The target was the uncharacterized protein SCO4036 from Streptomyces coelicolor.

Target sequence: MIRHLVLFKLNDGVGRDEPRVLAGVEAFRALGGQIEDLRFWECAWNISDRPIAYDFAINSAVDDADALKRYLEHPAHQAGVALWREFATWVIADYEF

Starting minibinder: GPELERLREQTILALLAIALAIARRHIENGEPINYERVGLAVRVALRLRENPEEFEEIYYYQQ

In silico complex, binder last:
């Protein structure tokens, strides 16, 4: 299986309670029920106050590389990305397990 | 290409579905519709309709 991890960092001055951020969080929370290839889906706000902490995390899993490509290209995923790019940047890690 | 154009159109529809889902949840909770939040998803959808190159940037960044 492949685990796809994403860590988002809110842009400077962006608050978690802003309408655009709330819409983006809602989109990703709903995503787990919209994409058939997802074998695992979890997303949540960071609770750590350490300086190296990011703000929002996605933990997802798919069967293989073809499933990963279908997930990344899925219109619901693309919609979520289009919302989040307005107020955040992110890093990813993909690994087999 | 035609595949990327199709994906852009489907992504626009997904953004509009997000806007409707937000509004529906307000109604279900007995709350007034928060048009500012709904409007954010609609504005992003319209921007992707008018700017195919922006959608291509989103798609390519994930490759």

All structures and changes in binding were computed predictions, with nothing measured in the lab.

The first step changed isoleucine 22 to lysine in the binder's first helix, where the isoleucine rested against the target's Ala23. The substitution was predicted to be neutral, so the starting design remained the parent, the best design so far. Lys22 kept the contact and formed a salt bridge with target Glu26, but binder Arg25 lost its own bridge to that residue, suggesting that one charge pair had merely replaced another.

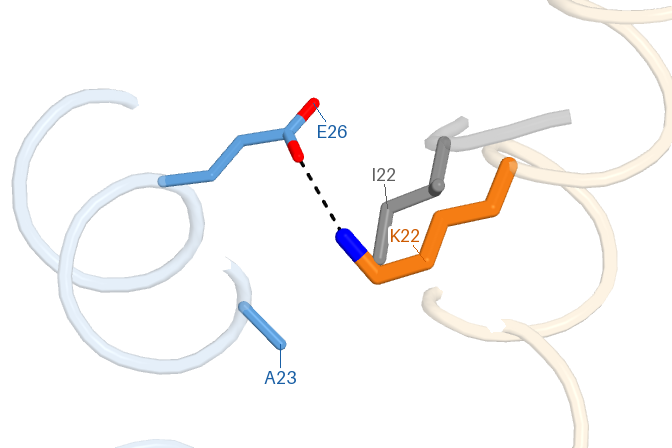
Isoleucine 22 to lysine beside target Ala23 and Glu26, with the old side chain in gray, the new one in orange and target residues in blue. These views use one predicted model apiece and draw its polar contacts as dashes; some don't hold up in repeat predictions, and the text doesn't count them.

In the binder's second helix, glutamate 36, which lay against target Pro19, was changed to methionine. The variant came out level with the parent in the prediction and was set aside. Met36 touched the same proline, so this contact seemed indifferent to charge.

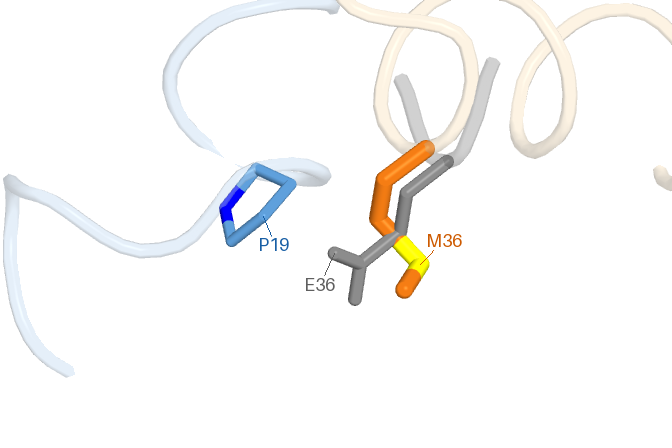
Glutamate 36 to methionine, with target Pro19.

Next came glutamine 62 to tyrosine in the binder's third helix. The glutamine had hydrogen-bonded to target His77 and Gln78 and touched Val81. In silico the variant only matched the parent, which was retained. Tyr62 gave up the hydrogen bonds and lay against target Val81 and Trp90, while binder Tyr61 lost its contact with Trp90. The gains and losses may have cancelled.

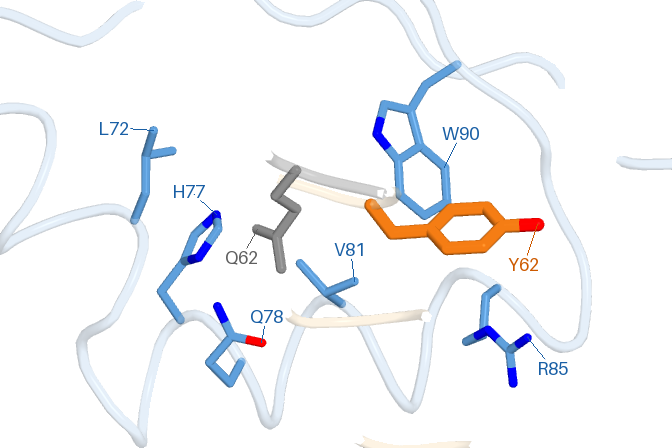
Glutamine 62 to tyrosine among target His77, Gln78, Val81 and Trp90.

Changing arginine 25 to histidine in the first helix replaced the binder's salt-bridge partner for target Glu26. The predicted effect was neutral, and the arginine stayed. His25 made no lasting contact with the target, which suggested that this bridge contributed little, as is common for charge pairs exposed to water.

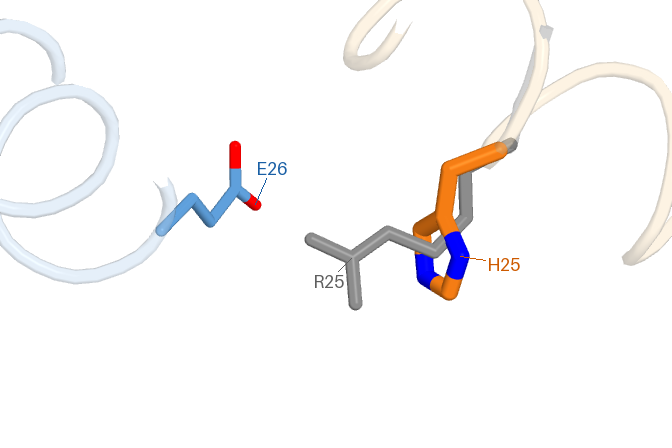
Arginine 25 to histidine, with target Glu26.

The binder's isoleucine 58, seated in the third helix against target Val81, Ala82 and Arg85, was changed to leucine. This came out neither ahead nor behind in the prediction and was not kept. Leucine reached the same residues, apparently serving equally well as a hydrophobic side chain of the same size.

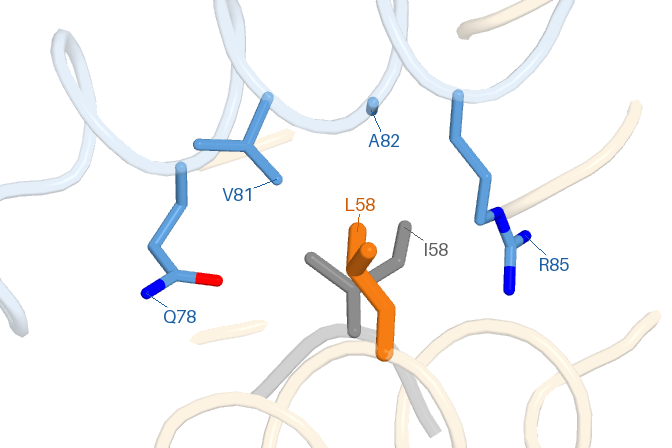
Isoleucine 58 to leucine, with target Gln78, Val81, Ala82 and Arg85.

The following step changed glutamine 10 to lysine, where the binder's first helix met target Pro75. The variant performed like the parent in silico and was dropped. Lys10 still leaned on the proline, and one flexible polar side chain probably stood in for the other.

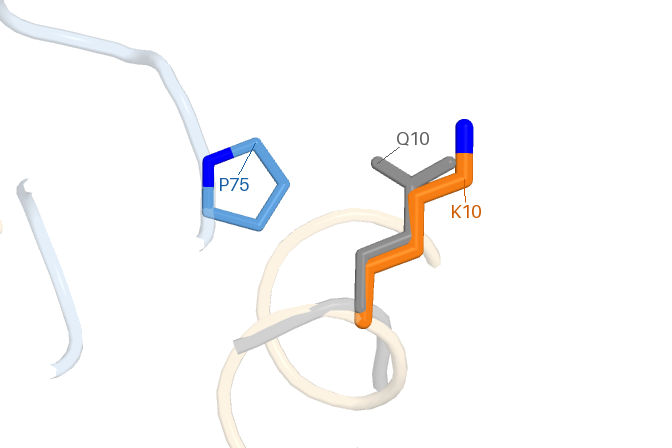
Glutamine 10 to lysine beside target Pro75.

Alanine 21, a first-helix binder residue with no consistent target contact, was changed to arginine. This variant outperformed the parent in silico and took its place. Arg21 only grazed target Glu26, Ala27, Ala30 and Gln34, while binder Ile22 gained a contact with Glu26. The long, positive side chain may have extended the interface toward that acidic residue, although such light contacts left the explanation uncertain.

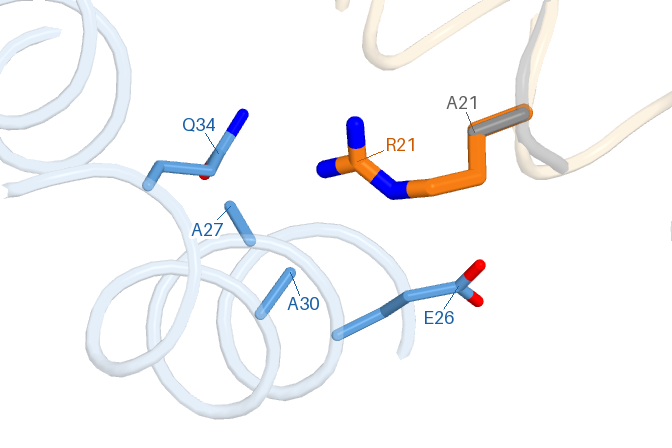
Alanine 21 to arginine, with target Glu26, Ala27, Ala30 and Gln34.

With Arg21 in place, the next substitution was arginine 37 to alanine in the binder's second helix. Arg37 had stretched across target Pro19, Leu22 and Ala23. The change was predicted to stabilize the complex and was carried forward. Ala37 touched only Pro19, so added contact could not explain the gain. A small residue that favors helices may have fitted more comfortably than a long, charged one against this largely nonpolar patch.

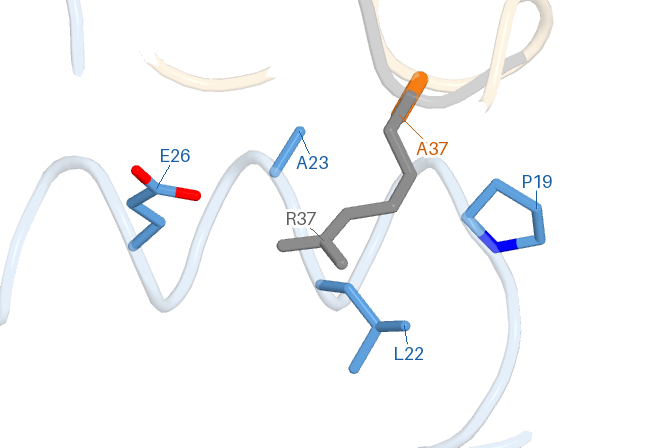
Arginine 37 to alanine, with target Pro19, Leu22, Ala23 and Glu26.

On the parent carrying Arg21 and Ala37, glutamine 10, still against target Pro75, was changed to tyrosine. The variant came out behind in the prediction and was discarded. Tyr10 kept the proline contact, while binder Ala14 lost its own. Since lysine had been tolerated earlier, the rigid ring may have been a poorer fit, but the contacts gave no clear cause.

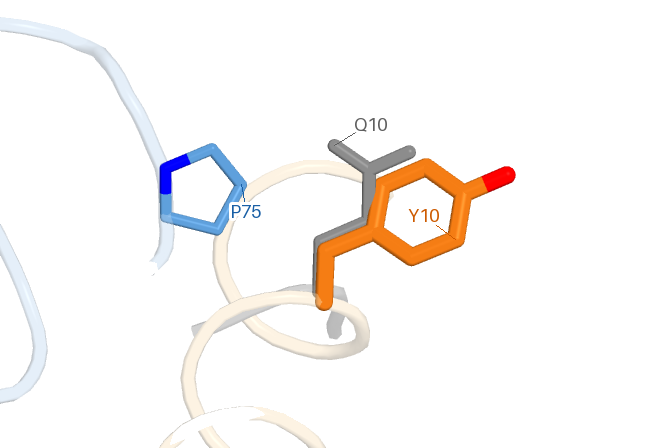
Glutamine 10 to tyrosine beside target Pro75.

In the binder's third helix, tyrosine 59 was changed to lysine. The tyrosine had both lain against target Glu73 and hydrogen-bonded to it. This substitution was predicted to be deleterious, and the parent stood. Lys59 formed a salt bridge with Glu73, but a flexible charge pair apparently could not replace the packing and hydrogen bond that tyrosine supplied together.

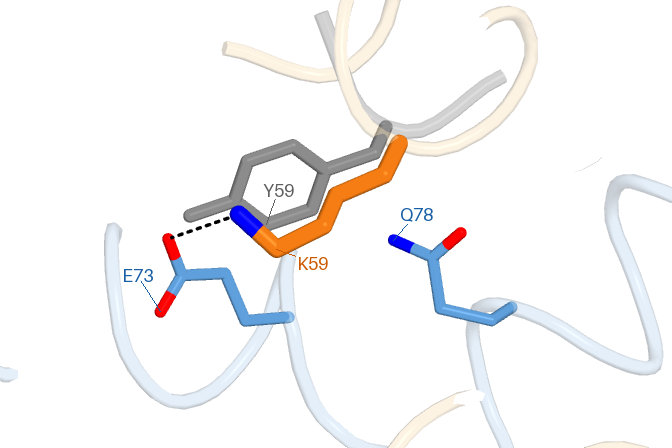
Tyrosine 59 to lysine, with target Glu73 and Gln78.

Another step changed isoleucine 18 to threonine, at a point where the binder's first helix touched target Ala27 and Leu83. The prediction showed little difference, and the isoleucine was retained. The smaller, more polar Thr18 reached Ala27 alone, implying that contact with Leu83 from this position was dispensable.

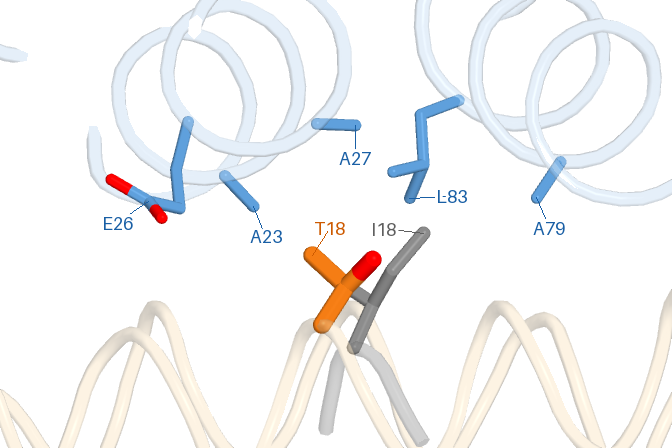
Isoleucine 18 to threonine amid target Ala23, Glu26, Ala27, Ala79 and Leu83.

Asparagine 34, in a binder loop touching target Pro19, was changed to isoleucine. The variant was on a par with the parent in silico and was not adopted. Ile34 met the same proline and, as at position 36, a more hydrophobic side chain seemed to offer no advantage there.

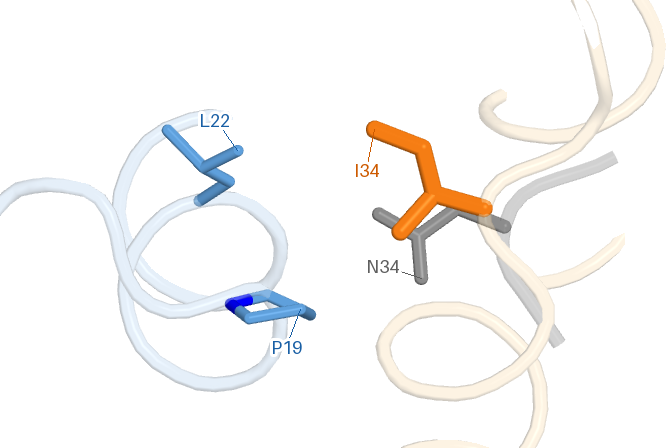
Asparagine 34 to isoleucine, with target Pro19 and Leu22.

The substitution of isoleucine 58 to glutamate put a charge where the binder's third helix covered target Val81, Ala82 and Arg85. It was predicted to destabilize the complex and was rejected. Glu58 formed a salt bridge with Arg85 but no longer touched Val81 or Ala82, and binder Glu54 lost its bridge to Arg85. Hydrophobic packing had probably been traded for a charge pair that the binder already provided.

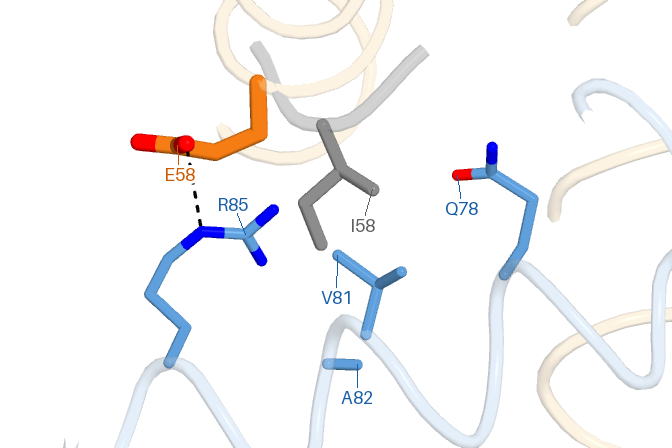
Isoleucine 58 to glutamate, with target Gln78, Val81, Ala82 and Arg85.

In the binder's second helix, leucine 40, which in this parent contacted target Arg20 and Leu83, was changed to serine. The variant came out ahead in the prediction and became the parent. Ser40 stayed against Arg20 and hydrogen-bonded to its backbone, while binder Arg21 and Arg47 settled against target Glu26 and Glu86, respectively. The new bond may have helped, as may a closer fit allowed by the smaller side chain.

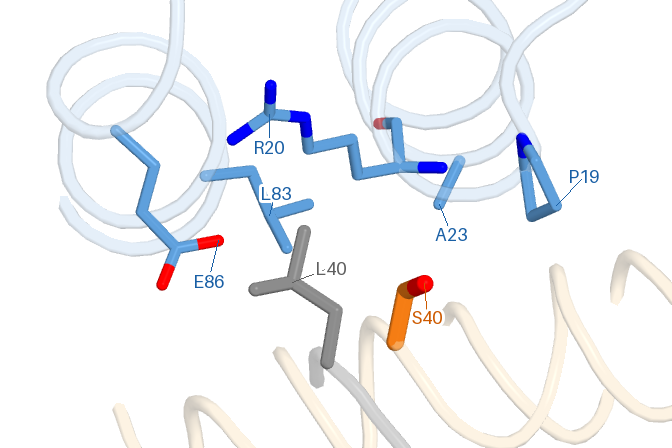
Leucine 40 to serine among target Pro19, Arg20, Ala23, Leu83 and Glu86.

With Ser40 added, the binder's isoleucine 58, still on target Val81, Ala82 and Arg85, was changed to valine. This was predicted to be neutral, leaving the parent unchanged. Val58 preserved those contacts. Taken with leucine and glutamate, it suggested that the position needed an aliphatic side chain more than any exact shape.

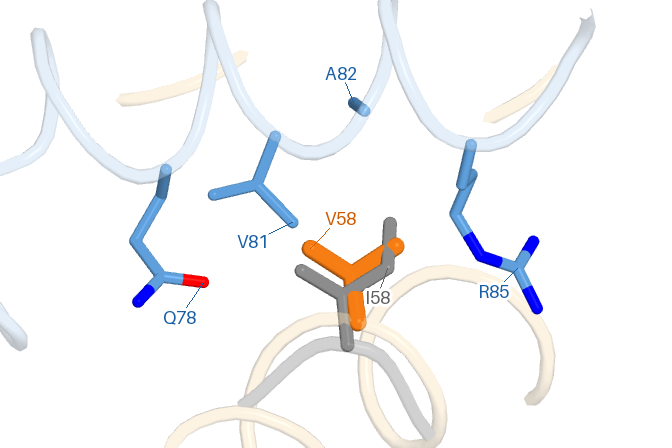
Isoleucine 58 to valine, with target Gln78, Val81, Ala82 and Arg85.

Valine 44, which faced target Ala82 and Leu83 from the binder's second helix, was changed to lysine. The two designs performed about equally in silico, so the valine stayed. Lys44 maintained both contacts, presumably through its hydrocarbon stem, and added a salt bridge with target Glu86. Binder Ser40 lost its hydrogen bond to the target backbone, however, which may have offset any gain.

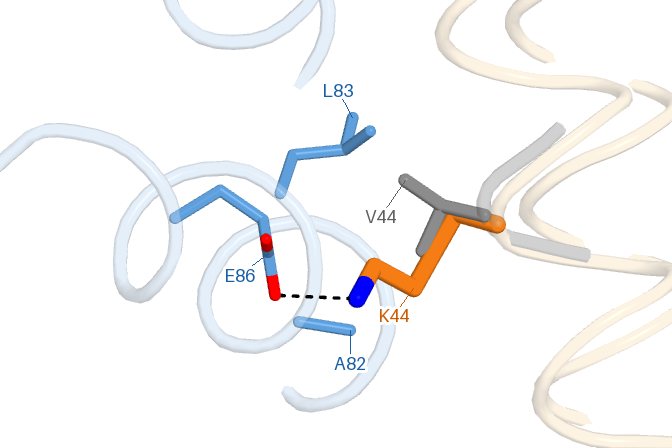
Valine 44 to lysine beside target Ala82, Leu83 and Glu86.

Glutamine 62 to tyrosine was then tried again, in a parent where this third-helix residue touched only target Val81. Once more the prediction was essentially unchanged, and the substitution was not kept. Tyr62 lay against target Arg85 and Trp90, while binder Tyr61 again lost Trp90, as though the neighboring tyrosines competed for one surface.

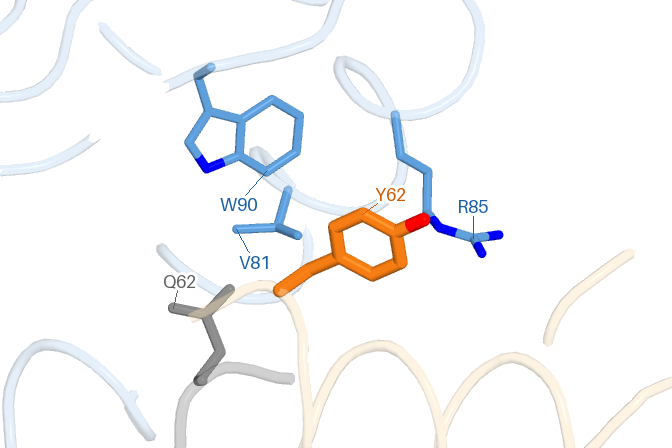
Glutamine 62 to tyrosine, with the old binder overlaid on the new pose beside target Val81, Arg85 and Trp90.

The best design combined alanine 21 to arginine, arginine 37 to alanine and leucine 40 to serine. It outperformed the starting design in silico by a large margin, and its interface was predicted with confidence.

Final sequence: GPELERLREQTILALLAIALRIARRHIENGEPINYEAVGSAVRVALRLRENPEEFEEIYYYQQ

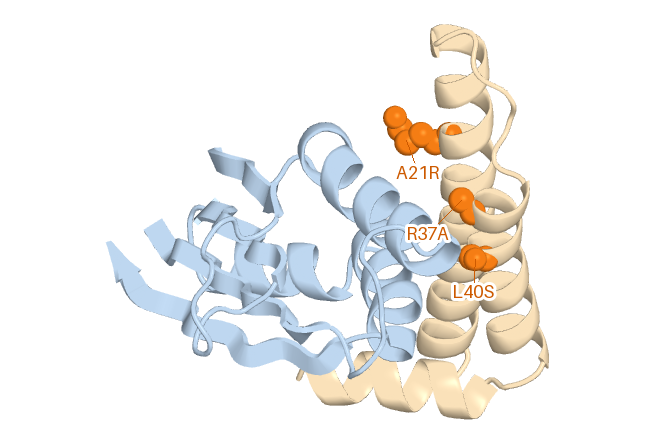
The final complex, with the target in pale blue, the binder in pale orange and side chains that differ from the start as orange spheres.

Overall, the predictions favored a binder that covered the target's nonpolar helical surface at Ala79, Val81, Ala82 and Leu83, here using binder Thr11, Leu15, Ile18, Val44 and Ile58, though the first two were never varied. Position 58 accepted isoleucine, leucine or valine, and position 59 preferred tyrosine to lysine against target Glu73. Near target Pro19 and Arg20, small residues were favored, with alanine at binder position 37 and serine at 40, while arginine at 21 suited the region around target Glu26. Binder positions 18, 22, 25, 34, 36, 44 and 62 tolerated the substitutions tried without predicted benefit. The predictions argued against tyrosine at position 10, and against giving up packing at 58 or 59 in exchange for a salt bridge.